The target is Xanthocillin biosynthesis cluster protein D, from Aspergillaceae.

Target sequence: MQAILETVSNLLPYHLLSYGALLGTELFQSFVNTKICYQALPMKEFLALQKRVFPAYFRCQVGLVVLTAVTRPPYSILSFSQHIWDSVPLIAVGVTGALNCAMNEDNSSTTDPAKIQQANKTFSRNHAMSIHLNAIALVATVWYGFTLSSSLLNGL

Starting binder: MAELILKAFLLFYAFIVSYQTKDIVDDAEAAADDDDDDDDDDEQFKEFASLAKSNRKIAEGVYSIATN

Co-folded model of the target and the binder:
Amino acid sequence: MQAILETVSNLLPYHLLSYGALLGTELFQSFVNTKICYQALPMKEFLALQKRVFPAYFRCQVGLVVLTAVTRPPYSILSFSQHIWDSVPLIAVGVTGALNCAMNEDNSSTTDPAKIQQANKTFSRNHAMSIHLNAIALVATVWYGFTLSSSLLNGL
Amino acid sequence: MAELILKAFLLFYAFIVSYQTKDIVDDAEAAADDDDDDDDDDEQFKEFASLAKSNRKIAEGVYSIATN
């Protein structure tokens, strides 16, 4: 009974749950959602859907990485160098997510063919770059999982 | 140990990028055998496929670095 109360009041359970949500969201979007949408839709409808899904995904990613960061268990001041190393993957996820949010703004509606063609061209270029940024974020998220596992094995 | 872990993450990066570009690159290769004359859809597909092929080349380069 007392161990359950200590667990609930500790930041670690909330950190683990938020990290799991972050990883699960990244894995689902990266390997499942985009592939199914590409296979199920004509190219025009696929691009239209992705123009809405990507901003929402990257905002969710940034929100989850912030939640993961603020629930991180405290470290002693003397472990400053170790603490920075443990933070680098989360910073990488946050930076790549923020860049992706900026690159994937939703366009206002328009009927001008030249503006529509330019918006499609800009989206195609930003989408190609966003694949690399998301890949970096996913690698960093997985890397943090190994770091977290190592901390748990040593600290518990 | 650190070298092995670094190689594993580089391979994972290359896998992620390759996985996400595979369907587009495969469709572009199939379309090269077929004379598709739908110009509006072709222009969007051609640009998207060209960028996906560039991403695939980057992933192949990362894979090569990781396996050296």

All structures and binding changes here come from computation on predicted interfaces, not from measurement.

## Variant 1

The binder's F9, in helix 1, packs against the target's V139, W143 and F146. What does F9→Y do?

Prediction: Binding is essentially unchanged, and the starting design remains the running best. Y9 keeps V139 and W143 but loses F146, and its hydroxyl finds no hydrogen-bond partner on the target.

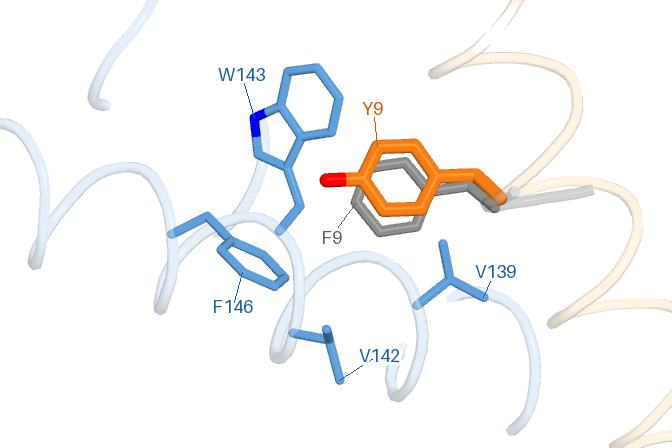
F9→Y beside the target's V139, W143 and F146, with the old side chain gray, the new one orange and target residues blue. In every panel, a dashed line is a polar contact in that particular model; some don't hold up in repeat predictions, and the text doesn't count them.

## Variant 2

The binder's Y13 hydrogen-bonds to the target's H132 and touches A135 and I136, while E43 has no steady contact. How does Y13→F + E43→W fare?

Prediction: The variant binds more weakly in the model and is dropped. It cannot be placed reliably. Losing the hydroxyl that bonds to H132 is a plausible cause, though W43 may contribute.

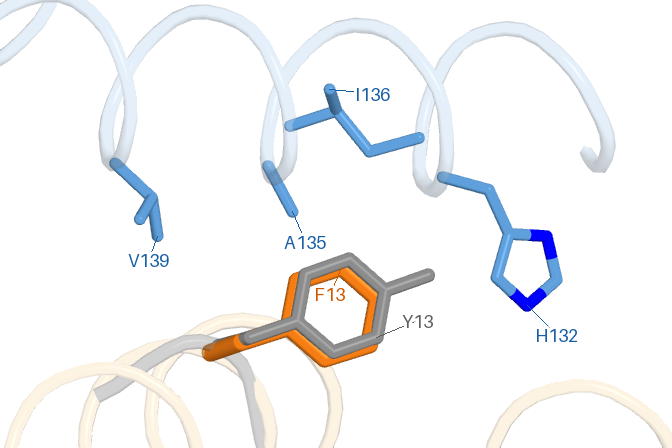
Y13→F with the target's H132, A135 and I136.

## Variant 3

The binder's F12 rests on the target's L138, V139 and V142, and F45 on M43. D27 hydrogen-bonds to the target's Y38, and N55 to H132 and the A128 backbone. What follows from F12→T + D27→M + F45→M + N55→M?

Prediction: The predicted effect is negative, so the running best stands. The binding mode is uncertain, but methionine cannot reproduce those hydrogen bonds, and threonine probably covers less hydrophobic surface.

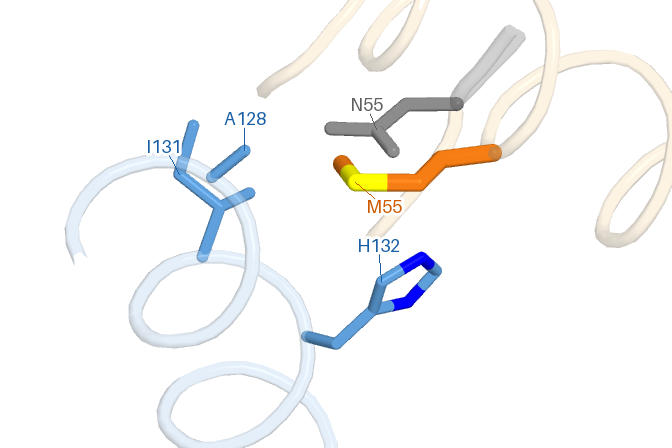
N55→M with the target's A128, I131 and H132.

## Variant 4

The binder's F9 touches the target's V139, W143 and F146; Y19 touches F31 and K35; Q20 touches I131 and bonds to the S30 backbone; and L51, in helix 2, touches S124, R125 and A128. What about F9→M + Y19→W + Q20→D + L51→Y?

Prediction: This variant is predicted to bind more tightly and becomes the running best. W19 and Y51 keep their predecessors' partners, including position 19's hydrogen bond to the F31 backbone. M9 retains only V139, and D20 only I131. The larger aromatics may bury more surface, but no mutation is isolated.

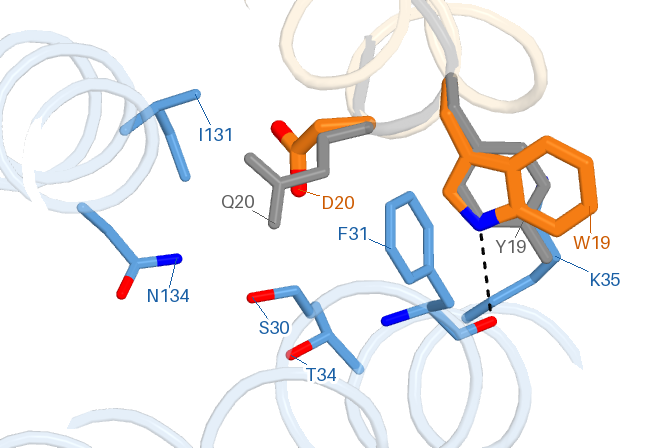
Y19→W + Q20→D with the target's S30, F31, K35 and I131.

## Variant 5

The binder's F12, Y13, F15 and I16 cover the target's F31, A135, I136, L138, V139 and V142, with Y13 bonded to H132. What does F12→Y + Y13→N + F15→H + I16→L do?

Prediction: Modelled binding is far weaker, and the variant is discarded. No dependable structure emerges. Added polarity probably suits this hydrophobic patch poorly.

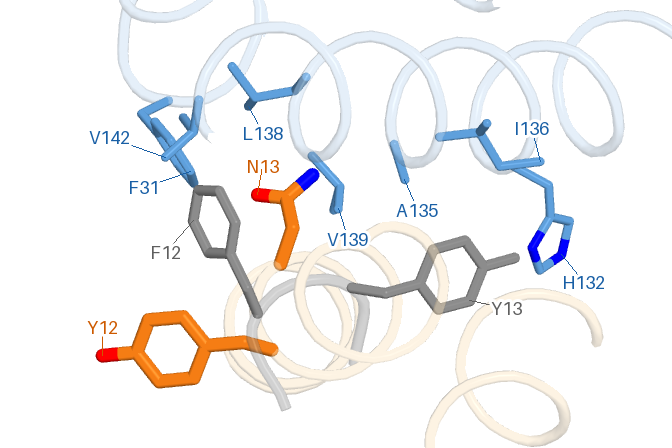
F12→Y + Y13→N overlaid on the earlier pose, with the target's H132, I136, L138 and V139.

## Variant 6

The binder's F12 and Y13 lie on that same patch, D20 touches the target's I131, and D23 forms a salt bridge with K35 and a hydrogen bond with Q39. How does F12→I + Y13→T + D20→I + D23→T fare?

Prediction: The predicted effect is strongly negative, leaving the running best in place. The pose is unresolved. Likely costs include two aromatic rings and the charge that paired with K35.

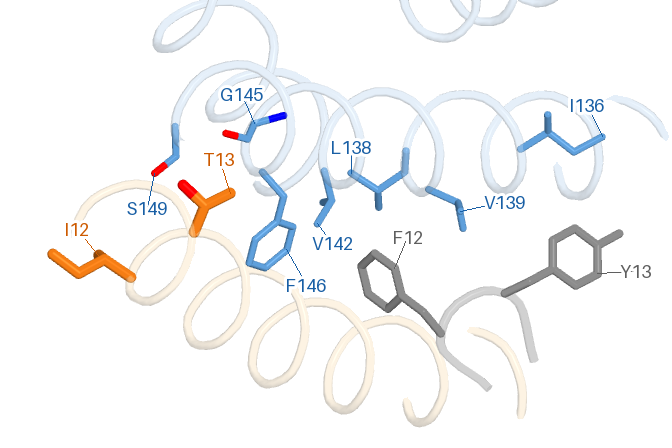
F12→I + Y13→T overlaid on the earlier pose, with the target's I136, L138, V139 and V142.

## Variant 7

The binder's I24 leans on the target's Y38, and Q44 on the target's L47. What comes of shortening both, with I24→V + Q44→N?

Prediction: The pair is predicted to bind more tightly and is carried forward. Both contacts survive. N44 adds a hydrogen bond to the target's Q117, and the binder's D41 gains one to the target's K44 backbone. These may outweigh the binder's E47 losing S124.

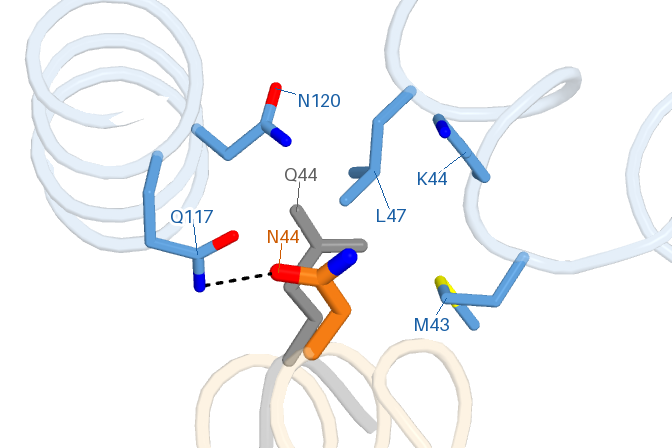
Q44→N with the target's K44, L47, Q117 and N120.

## Variant 8

The binder's I5 touches the target's W143, and E47 now touches K121; L4 and S64 have no steady partners. What does L4→S + I5→T + E47→V + S64→K do?

Prediction: The predicted effect is positive, giving a new running best. T5 and V47 keep the same partners, while S4 and K64 gain none. The contacts do not explain the improvement.

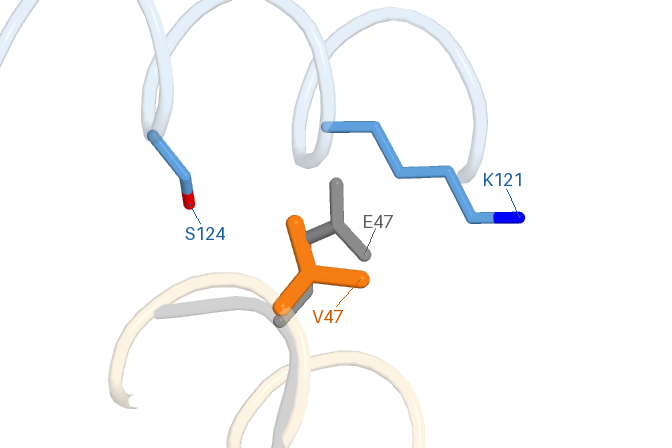
E47→V with the target's K121 and S124.

## Variant 9

In helix 1, the binder's F15 meets the target's F31, and D20 meets I131. How does F15→W + D20→P fare?

Prediction: Weaker binding is expected, and neither mutation is kept. Both contacts persist, but the binder's D27 stops packing against the target's Y38. Proline may distort the helix, although W15 could share the blame.

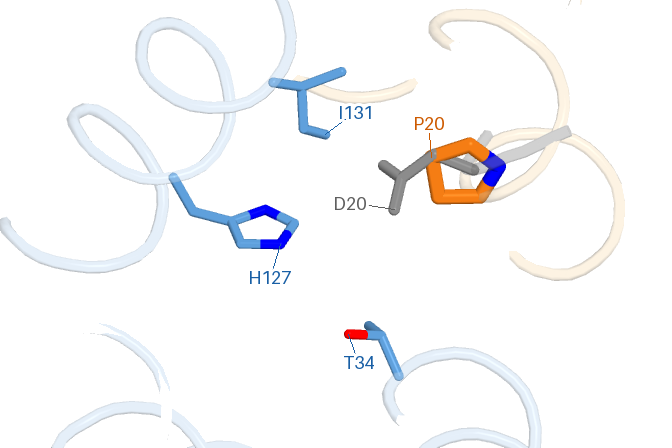
D20→P with the target's T34, H127 and I131.

## Variant 10

M1, at the binder's N-terminus, has no steady target contact. What does M1→S do?

Prediction: The variant is predicted to bind more tightly and takes over as the running best. S1 has no partner either, but the binder's D41 gains contact with the target's M43. Any link is presumably indirect.

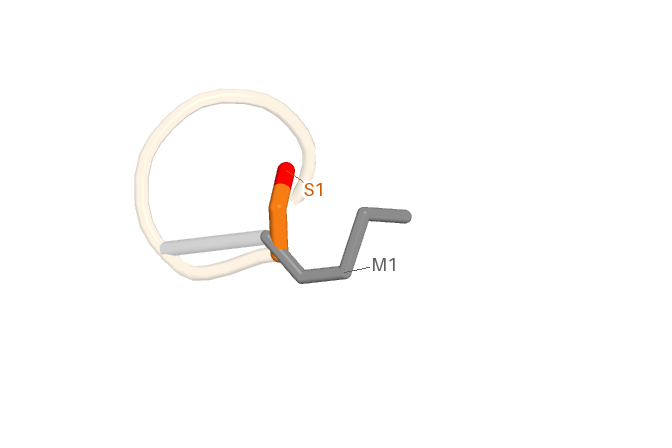
M1→S, with no target residue close enough to draw.

## Variant 11

Neither D34, in the binder's loop, nor D40, in helix 2, steadily touches the target. What about D34→N + D40→E?

Prediction: Computed binding hardly moves, so the running best stays. N34 remains free and E40 only grazes the target's K44 and Q117, suggesting that both are peripheral.

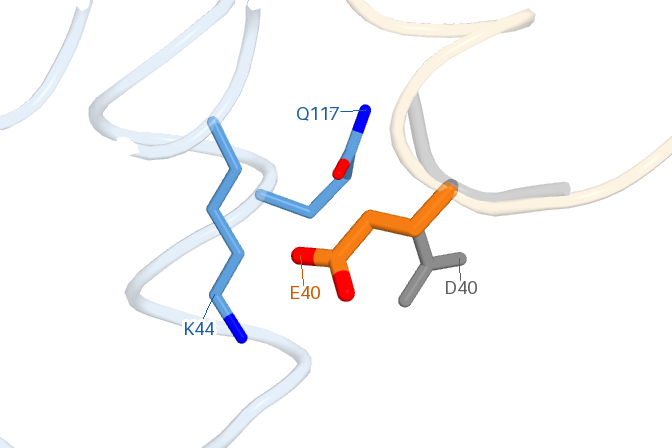
D40→E with the target's K44 and Q117.

## Variant 12

The binder's M9 now touches the target's V139 and W143, W19 touches F31 and K35, V24 touches Y38, and V47 touches K121. What follows from restoring the starting residues, with M9→F + W19→Y + V24→I + V47→E?

Prediction: The predicted effect is negative, and the reversions are dropped. The first three keep their partners, but E47 only brushes the target's K121 and S124, and the binder's D41 loses M43 and K44. Helix 2 may be less well seated.

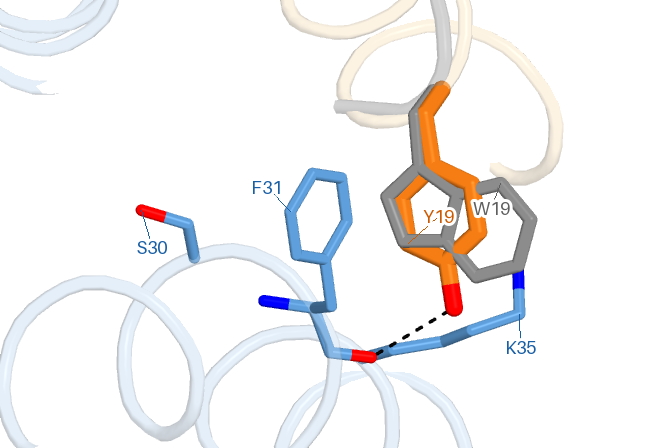
W19→Y with the target's S30, F31 and K35.

## Variant 13

The binder's F12 covers the target's L138, V139 and V142, while D40 has no steady partner. How does F12→L + D40→E fare?

Prediction: Modelled binding is about the same, and the running best is retained. L12 loses L138 but holds both valines, E40 skims the target's K44 and I116, and the binder's N44 picks up packing against N120. Leucine seems hydrophobic enough to substitute.

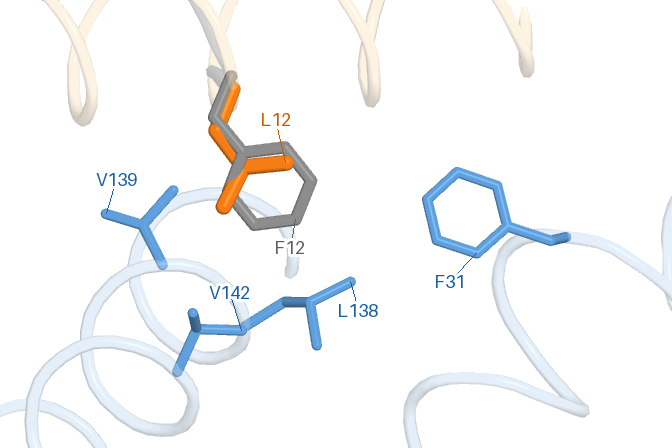
F12→L with the target's L138, V139 and V142.

## Variant 14

The binder's N44 now hydrogen-bonds to the target's N120, and N55 to H132 and the A128 backbone. M9 touches V139 and W143, and A2 has no steady contact. What does A2→S + M9→F + N44→Q + N55→D do?

Prediction: The variant is predicted to bind more weakly and is set aside. F9 keeps its partners, but Q44 loses the N120 bond. D55, lacking asparagine's donor group, keeps H132 but loses the A128 bond. The binder's D41 also disengages, so several losses may add up.

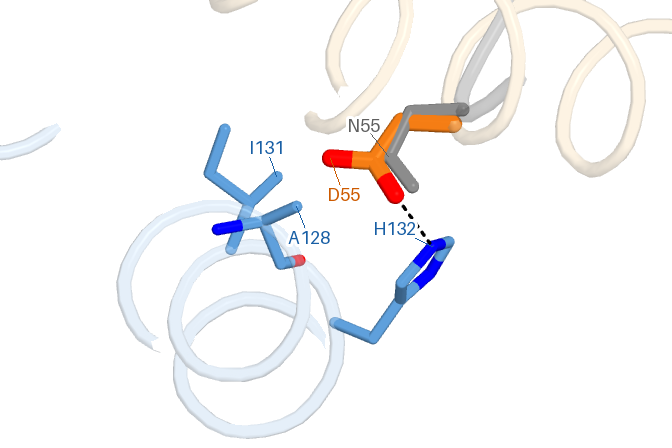
N55→D with the target's A128, I131 and H132.

## Variant 15

D39, in the binder's loop, makes no steady target contact. What comes of D39→G?

Prediction: The predicted effect is neutral, and the mutation is not adopted. G39 has no partner either, which may explain the tolerance, though the binder's F48 gains contact with the target's M43.

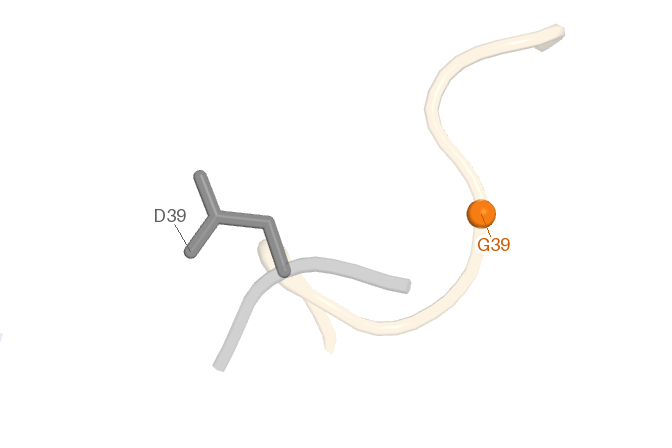
D39→G, with the old binder overlaid on the new pose and no target residue near enough to draw.

## Variant 16

The binder's Y13 bonds to the target's H132; I16 packs against F31, A135 and L138; D41 holds M43 and K44; and Y51 covers S124, R125 and A128. How does Y13→F + I16→G + D41→S + Y51→R fare?

Prediction: Far weaker binding is expected, so the running best stands. The model finds no convincing placement. F13 cannot make the hydrogen bond, glycine removes packing and may loosen helix 1, and R51 could repel the target's R125.

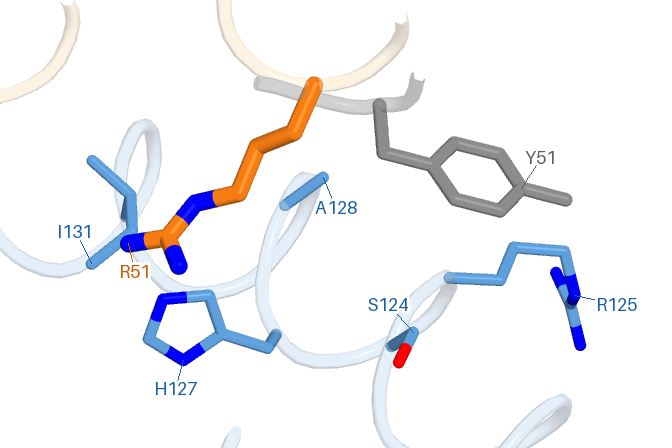
Y51→R overlaid on the earlier pose, with the target's S124, R125 and A128.

## Variant 17

The binder's W19 touches the target's F31 and K35, D20 touches I131, V24 touches Y38, and N55 bonds to A128 and H132. What does W19→Y + D20→Q + V24→I + N55→D do?

Prediction: The predicted effect is negative, and the variant is not kept. Y19 and I24 keep their partners, Q20 trades I131 for a bond to the S30 backbone, and D55 again loses the A128 bond. The binder's F12 also loses L138, while F48 gains M43. The lost bond may matter, but it is not isolated.

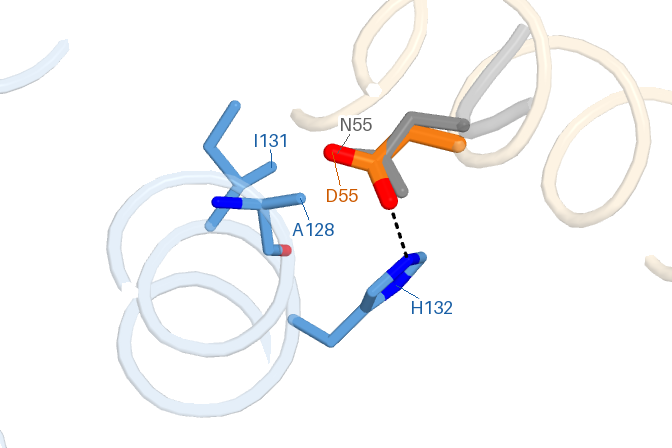
N55→D beside the target's A128, I131 and H132.

## What the target wants

The overall best is variant 10, which carries the mutations from variants 4, 7 and 8 and is predicted to bind far more tightly than the start.

Final binder: SAESTLKAMLLFYAFIVSWDTKDVVDDAEAAADDDDDDDDDDENFKVFASYAKSNRKIAEGVYKIATN

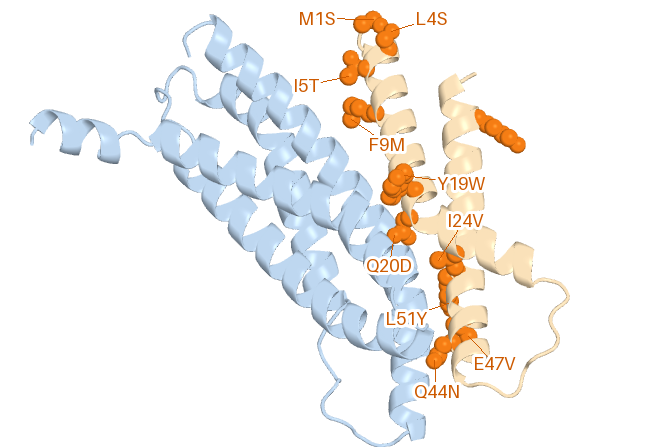
The final complex, with the target pale blue, the binder pale orange and the changed side chains as orange spheres.

The predictions favor hydrophobic side chains at binder positions 9, 12, 15 and 16, facing the target's F31 and its A135 to W143 stretch, with leucine apparently tolerated at 12. They favor polar anchors around that patch: Y13 and N55 for the target's H132 and A128, D23 for K35, and D27 for Y38. The binder's F48 adds aromatic packing against the target's F46, L47 and H127. W19, Y51, the shorter V24 and N44, and V47 accompany predicted gains, though only in combinations.

The same predictions, also from combined mutations, argue against shrinking the hydrophobic patch or making it polar, removing the Y13 hydroxyl or N55 amide, putting proline or glycine within helix 1, and placing a positive charge opposite the target's R125.